# Side-chain replacements in a minibinder against an Arm DNA-binding domain-containing protein

Target, an Arm DNA-binding domain-containing protein from Pseudomonadota: MALTDIKVKTVKPKDKPYKLADGSGMYLLINTNGSKYWRMKYRFAGKEKMLSLGVYPDVTLADARQKRSEARKILAAGGDPGEAKKEEKIALQMSLKNTFEAIAREWHRSKADRWS

Starting minibinder, 93 residues: DKKFRKLVKKIIKLLKDYLKEVKKAENVKYDDVEKFLDKLAKQVEKLDDKKIAKKVLKFAKKAFKKLRKQSDFKDLVIIVLKKMIKFFESMLQ

Structure prediction before any mutation:
């Protein structure tokens, strides 16, 4: 049975981690400390794999379902959504690095106006 | 000046202390990171040359808001905090 926003919000931790399915291999993992993680089981090249989709509440049920859809699209195209996620992470880290370097360069140029 | 350097060192200490908290936490929520950045902004407002430092905070806040949906958000927060520390340390050189 598919999850609802109310169910996701209100589920409580138990003495062991447990899972609540939303279909197509996606589930919410409720940890003993109350943390709630979105995950998706999938198969690729004959292996069963797990994709982390994010942490509730910043990643909502709707967000998780969209991420599931995008991962299933990659699978249908013959790709591994786990590898696509790694590539996305590298690109994000590079973008962050480049932006901070640009700001640092701006600071050092502006510091030249205060040479004494 | 001595006041500027003292304030920058305080900002670095706040960042390093928060980085330790984030590394220890199982996960990180955007709201908690936002509260920290607002706290840091109060110290940045005291700097004589605050324009670029405010730009760093504005970028960090935008980045965290955009990145909060990423499954590895905690790791991205750590990366950004380390870059912020390096930036403020460079202000002391």
């Amino acid at each position: 049975m598919a999850l609802t926003d109310i169910k996701v919000k209100t589920v409580k931790p138990k003495d062991k981690p447990y899972k609540l399915a939303d279909g197509s291999g996606m589930y919410l993992l409720i940890n003993t400390n109350g943390s709630k993680y979105w995950r998706m089981k999938y198969r690729f090249a004959g292996k069963e794999k797990m994709l982390s989709l994010g942490v509730y509440p910043d990643v909502t049920l709707a967000d998780a379902r969209q991420k599931r859809s995008e991962a299933r699209k990659i699978l249908a195209a013959g790709g591994d959504p786990g590898e696509a996620k790694k590539e996305e992470k590298i690109a994000l880290q590079m973008s962050l690095k480049n932006t901070f370097e640009a700001i640092a360069r701006e600071w050092h140029r502006s510091k030249a106006d205060r040479w004494s | 000046d001595k006041k500027f350097r003292k304030l920058v060192k305080k900002i670095i200490k706040l960042l390093k202390d928060y980085l330790k908290e984030v590394k220890k936490a199982e996960n990180v929520k955007y709201d908690d990171v936002e509260k920290f950045l607002d706290k840091l902004a109060k110290q940045v407002e005291k700097l004589d040359d605050k324009k670029i430092a405010k730009k760093v905070l504005k970028f960090a806040k935008k980045a965290f808001k955009k990145l909060r949906k990423q499954s590895d958000f905690k790791d991205l927060v750590i990366i950004v905090l380390k870059k912020m520390i390096k930036f403020f340390e460079s202000m002391l050189q």

The site on the target includes a helical stretch from Lys85 to Arg114, where Leu92, Leu96, Phe100, Ile103 and Trp107 lie among polar and charged residues. It also takes in strand residues around Tyr37 and Ser52, and the region from Asp58 to Lys67.

All structures and effects described here come from computation, not experiment. Each round alters the binder and is compared with the template, the best design so far.

## Round 1: Y30M, D49S

Binder Tyr30, in helix 2, hydrogen-bonds through its backbone to target Asp58, and loop residue Asp49 forms a salt bridge with target Arg114. The replacements are predicted to be tolerated, with no real gain, and the template stays. Met30 keeps the backbone bond. Ser49 rests on target Trp107, while binder Arg68 pairs with Asp58, perhaps offsetting the lost salt bridge.

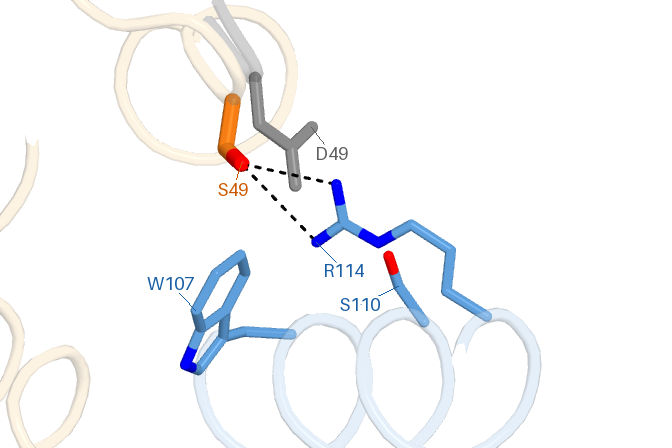
D49S near target Trp107, Ser110 and Arg114, with the old side chain gray, the new one orange and target residues blue. Throughout, dashed lines are the polar contacts of just the one model drawn; a bond that most other predictions lack is treated as absent in the text.

## Round 2: N27I, I79T

Binder loop residue Asn27 hydrogen-bonds to target Ser35 and touches Val55. Ile79, in helix 4, lies against target Gln93. Predicted affinity increases, and this variant becomes the template. Ile27 covers target Ser35, Tyr37 and Val55, and Thr79 hydrogen-bonds to Gln93. Either could be responsible, since one sets a hydrocarbon against a partly nonpolar strand surface and the other gives an amide a polar partner.

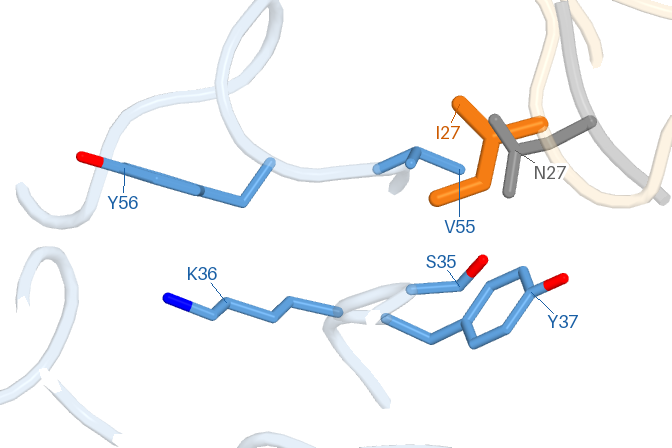
N27I with target Ser35, Tyr37 and Val55.

## Round 3: F4Y, I27W, Y30K, S71D

In the binder, Phe4 of helix 1 grazes target Trp107, Ile27 covers the strands and Tyr30 bonds to target Asp58. Loop residue Ser71 hydrogen-bonds to target Lys85 and the backbone of Ser52. The set is predicted to be severely damaging. No reliable binding mode emerges, so crowding by Trp27 and loss of the Ser71 hydroxyl are only possible causes.

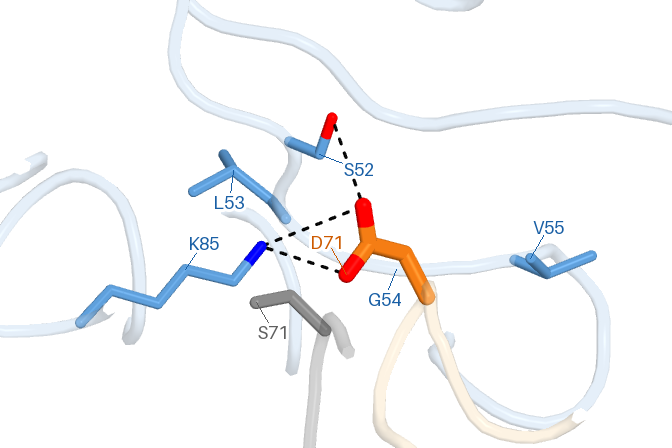
S71D with target Ser52, Leu53 and Lys85.

## Round 4: A41E, A63Q, Q70R, L76I

Binder Ala41, in helix 2, has no persistent target contact, and Ala63, in helix 3, just reaches target Leu96. Loop residue Gln70 and helix 4 residue Leu76 both lie on target Leu92. The variant outperforms the template in silico and replaces it. Gln63 now packs against Leu96, Arg70 adds a salt bridge to target Glu88, and both Arg70 and Ile76 retain Leu92. Glu41 stays off the interface. Longer reach toward the target helix may explain the gain, though no replacement is isolated.

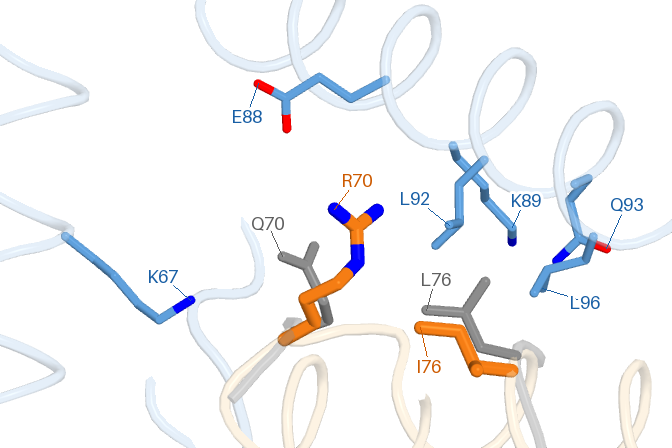
Q70R and L76I with target Glu88, Lys89, Leu92 and Leu96.

## Round 5: F87R, M91E

In binder helix 4, Phe87 sits on target Ile103, Ala104 and Trp107, and Met91 also meets Trp107. Predicted affinity decreases sharply. Arg87 keeps only Ala104, and binder Phe4 leaves Trp107. Glu91 gains a hydrogen bond to Trp107 and a salt bridge with target Lys111, but these apparently cannot compensate for removing an aromatic ring from a hydrophobic surface.

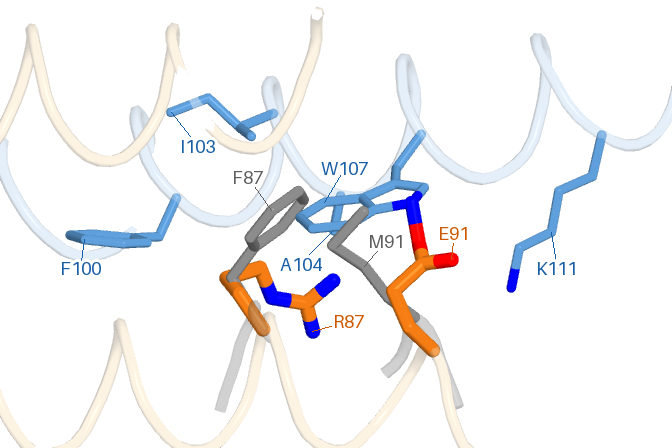
F87R and M91E with target Ile103, Ala104, Trp107 and Lys111.

## Round 6: I27N, R70S

Binder Ile27 touches target Ser35 and Val55, while Arg70 engages target Glu88 and Leu92. The variant scores level with the template, which is retained. Asn27 hydrogen-bonds to target Ser35 and Tyr37, and Ser70 merely brushes target Lys67. Unless the effects cancel, neither Ile27 nor Arg70 seems essential to the earlier gains.

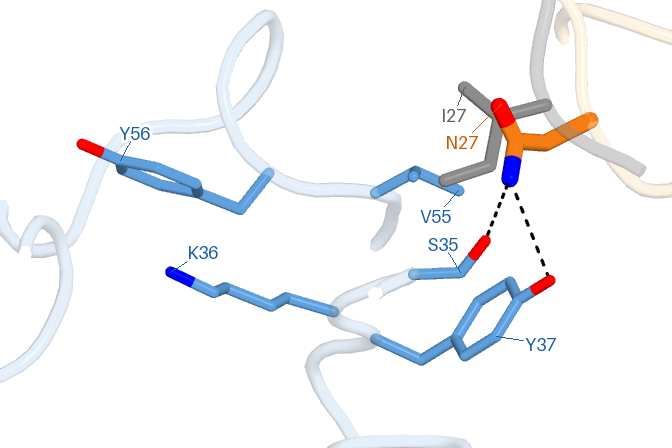
I27N with target Ser35, Tyr37 and Val55.

## Round 7: E26F, I27Y, K55Y, D72Y

Binder loop residue Glu26 hydrogen-bonds to target Asn31, Asn33 and Tyr37, next to Ile27 on the strands. Lys55, in helix 3, pairs with target Glu106, and loop residue Asp72 lightly touches target Lys89. These replacements are expected to hurt greatly, and the complex cannot be modelled with confidence. Bulky rings may fit poorly where charged groups met polar partners, but the individual effects are unknown.

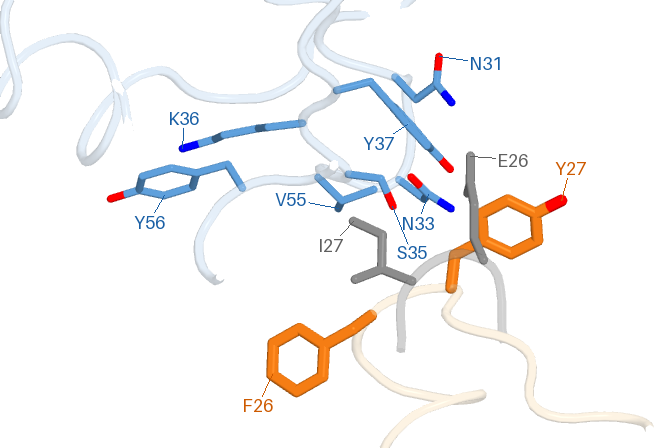
E26F and I27Y, laid onto the earlier design's pose, with target Asn31, Asn33, Tyr37 and Val55.

## Round 8: S71Q, M91V, Q93D

Binder Ser71 bonds to target Ser52 and Lys85, Met91 rests on target Trp107, and the backbone of the binder's terminal Gln93 bonds to target Lys111. The variant underperforms in silico. Gln71 stays in contact but loses the serine's hydrogen bonds, and Asp93 hardly reaches Lys111. Val91 keeps Trp107, although binder Phe4 loses it. The missing hydrogen bonds are a plausible cause.

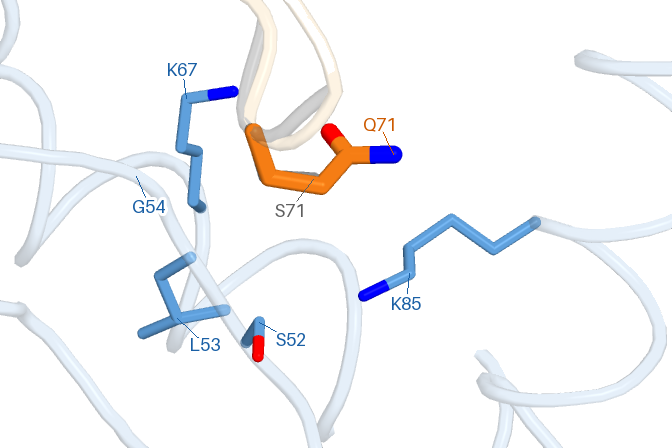
S71Q with target Ser52, Leu53 and Lys85.

## Round 9: S71N, F87G

Binder Ser71 links target Ser52 and Lys85, and Phe87 covers target Ile103, Ala104 and Trp107. The pair is predicted to be highly damaging. Asn71 keeps the Ser52 backbone bond but not the one to Lys85. Gly87 makes no lasting contact, and binder Val56 loses target Ile103. Glycine probably leaves a hydrophobic gap and may also weaken helix 4.

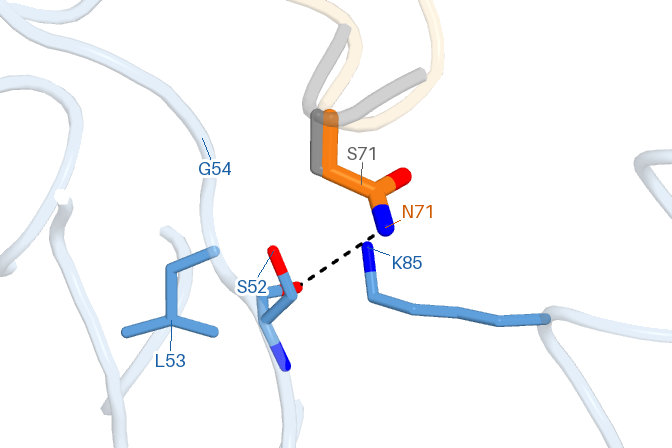
S71N with target Ser52, Leu53, Gly54 and Lys85.

## Round 10: L15I, E41A, V56F

Binder Leu15, in helix 1, and Glu41 make no regular target contact, whereas Val56, in helix 3, meets target Ile103. The variant scores below the template. Ile15 and Ala41 remain off the interface. Phe56 reaches target Phe100 as well as Ile103, but binder Phe59 and Val80 lose target Leu96, and Phe4 loses Trp107. The larger ring may displace neighboring packing.

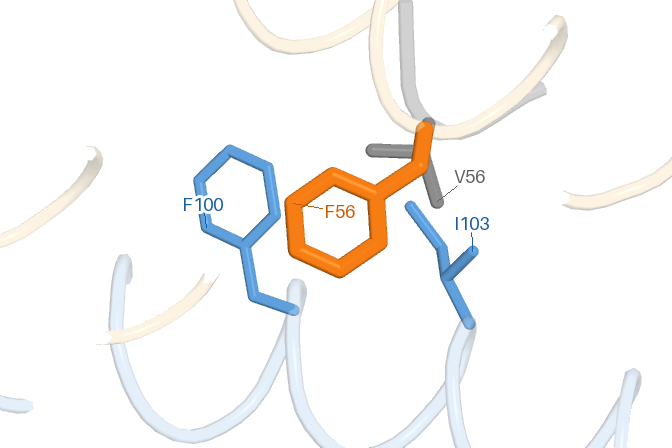
V56F with target Phe100 and Ile103.

## Round 11: I27A, L67I, R70K

Binder Ile27 lies on target Ser35 and Val55. Leu67, in helix 3, and Arg70 both touch target Leu92, with Arg70 also bridging to Glu88. Predicted affinity decreases. Ala27 contacts target Tyr37 and Val55, and Lys70 preserves the salt bridge, but Lys70 and Ile67 largely withdraw from Leu92. Thinner coverage of that leucine might contribute, though the contacts do not settle the cause.

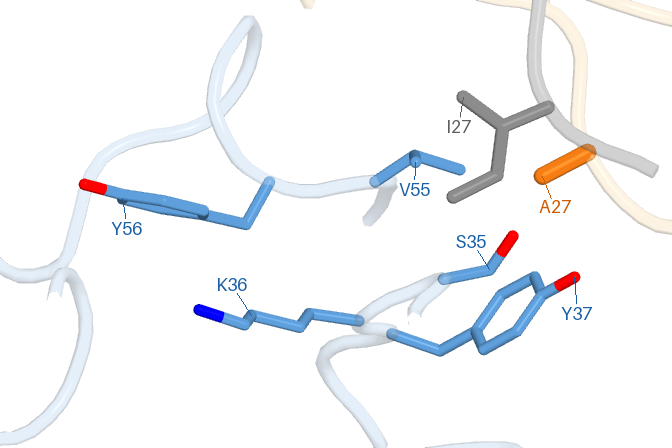
I27A with target Ser35, Tyr37 and Val55.

## Round 12: R68A, M84W

Binder Arg68, in helix 3, only skims target Asp58, while Met84, in helix 4, packs against target Phe100. The variant falls far below the template in silico, with no dependable pose. A rigid indole may not fit where flexible methionine did, although a contribution from R68A cannot be excluded.

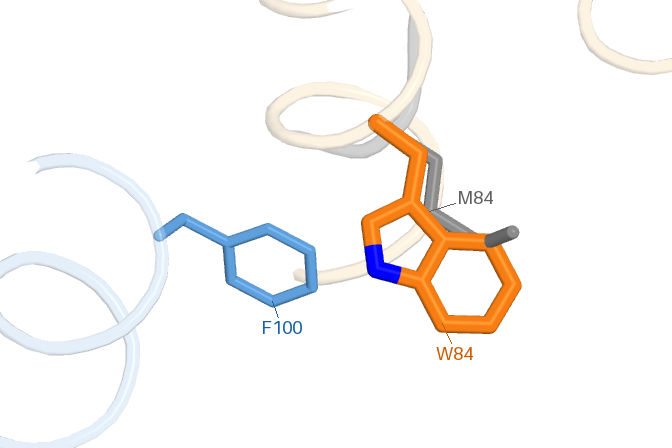
M84W, laid onto the earlier design's pose, with target Phe100.

## Round 13: F4Y, Y30R, S71N

Binder Phe4 touches target Trp107, the Tyr30 backbone bonds to target Asp58, and Ser71 bonds to target Ser52 and Lys85. Predicted affinity decreases steeply. Tyr4 retreats from Trp107, while Arg30 keeps the backbone bond. Asn71 now holds Lys85 but loses the Ser52 bond, the reverse of round 9. Asparagine seems unable to satisfy both partners, although these modest changes do not fully explain so large a drop.

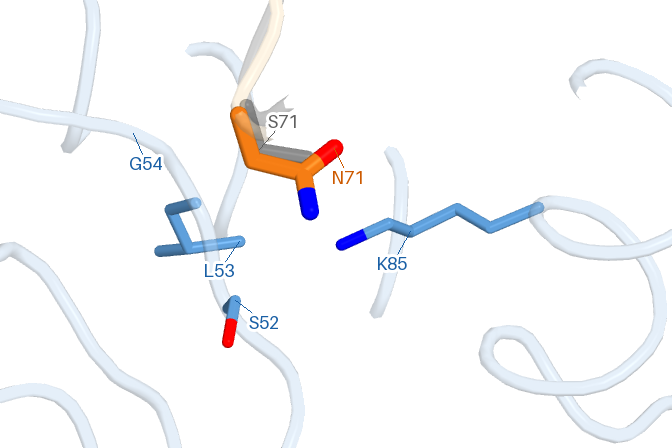
S71N with target Ser52, Leu53, Gly54 and Lys85.

## Round 14: M91D, Q93Y

Binder Met91 contacts target Trp107, and the backbone of binder Gln93 bonds to target Lys111. The pair is predicted to be tolerated without benefit, leaving the template in place. Tyr93 disengages, while Asp91 hydrogen-bonds to target His108 and, through its backbone, to Trp107. Binder Leu92 takes up packing on Trp107, suggesting that this end of the chain can rearrange to compensate.

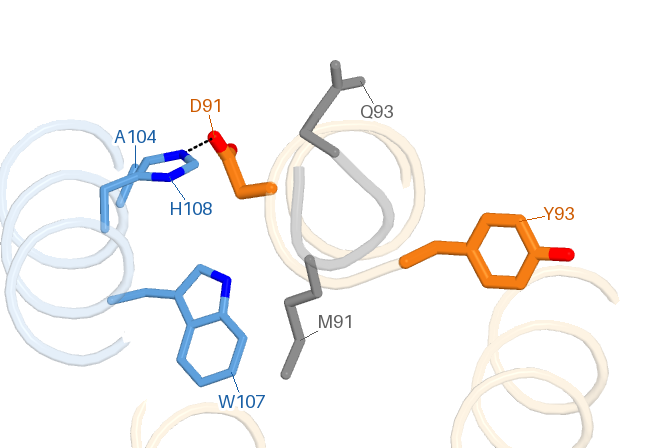
M91D and Q93Y with target Ala104, Trp107 and His108.

## Round 15: R70E, T79V

Binder Arg70 engages target Glu88 and Leu92, and Thr79 hydrogen-bonds to target Gln93. Predicted affinity is essentially unchanged, and the template stays. Glu70 only grazes target Lys67, and Val79 makes faint contact with target Gln93 and Leu96. Even charge reversal at position 70 is accommodated, so both polar interactions appear dispensable here.

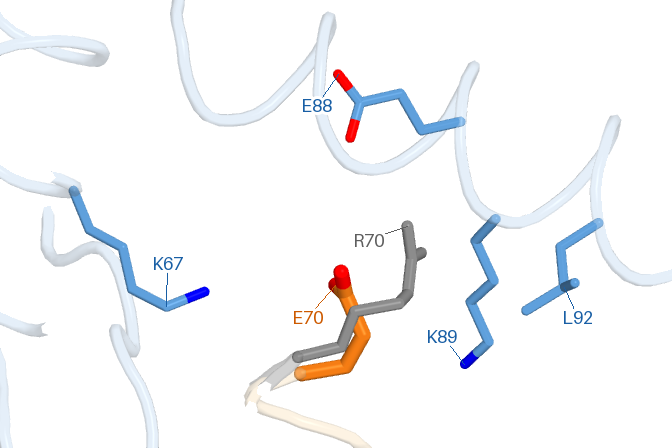
R70E with target Lys67, Glu88 and Leu92.

## Round 16: Y30F, M91L

Binder Tyr30 makes its backbone bond to target Asp58, and Met91 lies on target Trp107. The variant underperforms the template in silico. Phe30 and Leu91 preserve both interactions, and the only contact lost is between binder Lys83 and target Lys97. The contacts offer no clear explanation.

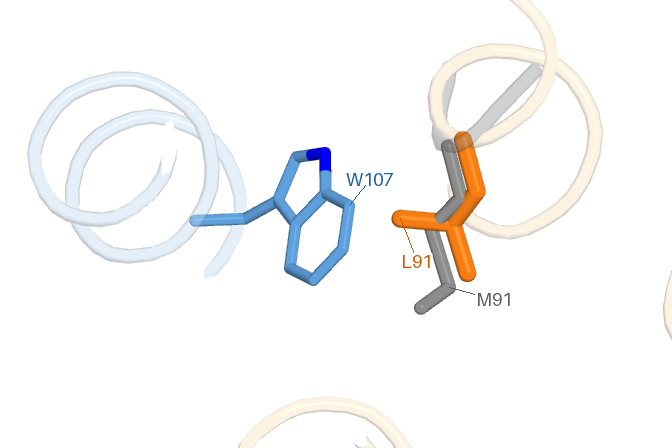
M91L with target Trp107.

## Round 17: F59Y, K83N

Binder Phe59, in helix 3, packs against target Leu96, Thr99 and Phe100. Lys83, in helix 4, touches target Lys97 and Phe100. The pair is predicted to be advantageous and is carried forward. Tyr59 preserves the ring packing and adds a hydrogen bond to Thr99. Asn83 keeps Phe100 while removing a positive charge beside Lys97, and the backbone of binder Ser90 bonds to target His108. Either the added hydroxyl or reduced charge repulsion could account for the gain.

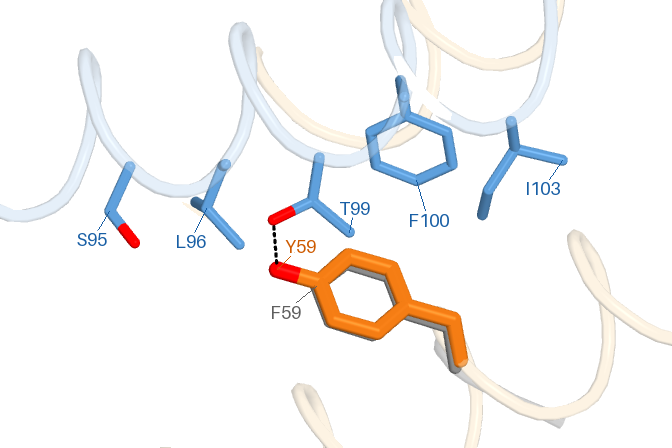
F59Y with target Leu96, Thr99 and Phe100.

## Round 18: V56A, L67A, V80I

Binder Val56 meets target Phe100 and Ile103, Leu67 meets target Leu92, and Val80, in helix 4, meets target Leu96 and Phe100. The combination is expected to help and becomes the template. Ala56 barely reaches the target and Ala67 leaves it, while Ile80 retains Leu96 and Phe100. Binder Ile52, Lys55 and Thr79 gain packing on target Ile103, Glu106 and Gln93, respectively. Trimming helix 3 while enlarging position 80 may let the helices seat better.

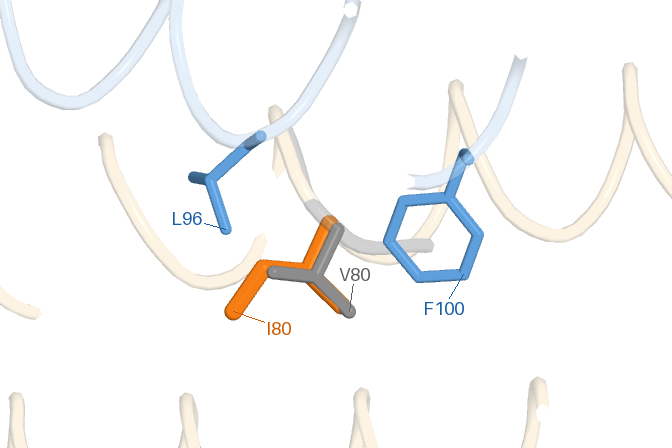
V80I with target Leu96 and Phe100.

## Round 19: K55N, A56S, K69M

Binder Lys55 forms a salt bridge with target Glu106, and Ala56 skims target Phe100 and Ile103. Loop residue Lys69 pairs with target Asp63 and hydrogen-bonds to the backbone of Asp58. The set is predicted to be damaging. Asn55 scarcely reaches Glu106, and Ser56 remains marginal. Met69 keeps a backbone bond to target Lys67 but cannot reproduce the amine's interactions. Lost charge pairing is the likely reason.

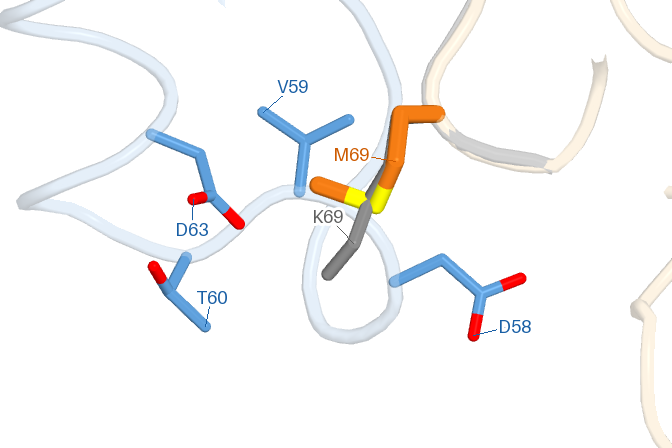
K69M with target Asp58, Val59, Thr60 and Asp63.

## Final design

The best design is the round 18 variant, which scores far above the start and has a confidently predicted interface. It carries N27I, A41E, V56A, F59Y, A63Q, L67A, Q70R, L76I, I79T, V80I and K83N.

Final sequence: DKKFRKLVKKIIKLLKDYLKEVKKAEIVKYDDVEKFLDKLEKQVEKLDDKKIAKKALKYAKKQFKKARKRSDFKDIVITILKNMIKFFESMLQ

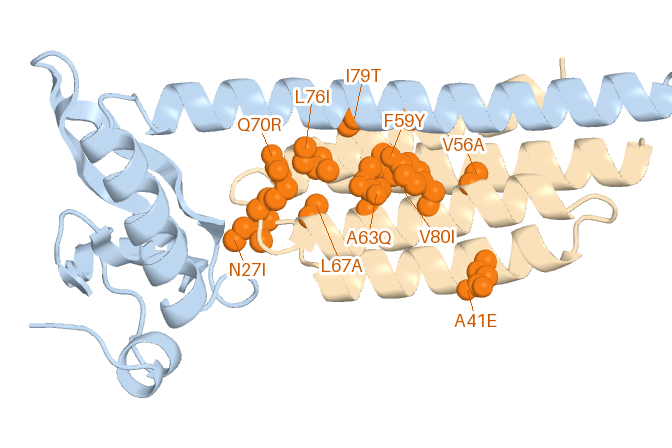
The final complex, with the target pale blue, the binder pale orange and side chains that differ from the start as orange spheres.

## What the target wants from a binder

The predictions favor close nonpolar packing along target Leu92, Leu96, Phe100, Ile103 and Trp107. Binder Phe87 and Tyr59 supply aromatic rings, with the tyrosine also bonding to target Thr99. Ile52, Ile76, Ile80 and Met84 fill in around them. Alanine suits position 56 alongside Ile80, and neutral Asn83 avoids like charges near target Lys97.

At the polar parts of the site, the models favor keeping binder Ser71 between target Ser52 and Lys85, and Glu26 by target Asn33 and Tyr37. They also favor lysines at 55 and 69, opposite target Glu106 and Asp63. Binder position 27 accepts isoleucine or asparagine, while 49, 70 and 79 appear more permissive.

The predictions argue against removing the ring at binder position 87, replacing Ser71, neutralizing both lysines, or placing large aromatics at 26, 27, 56 or 84. Because every round combines replacements, these preferences remain inferences about groups of changes.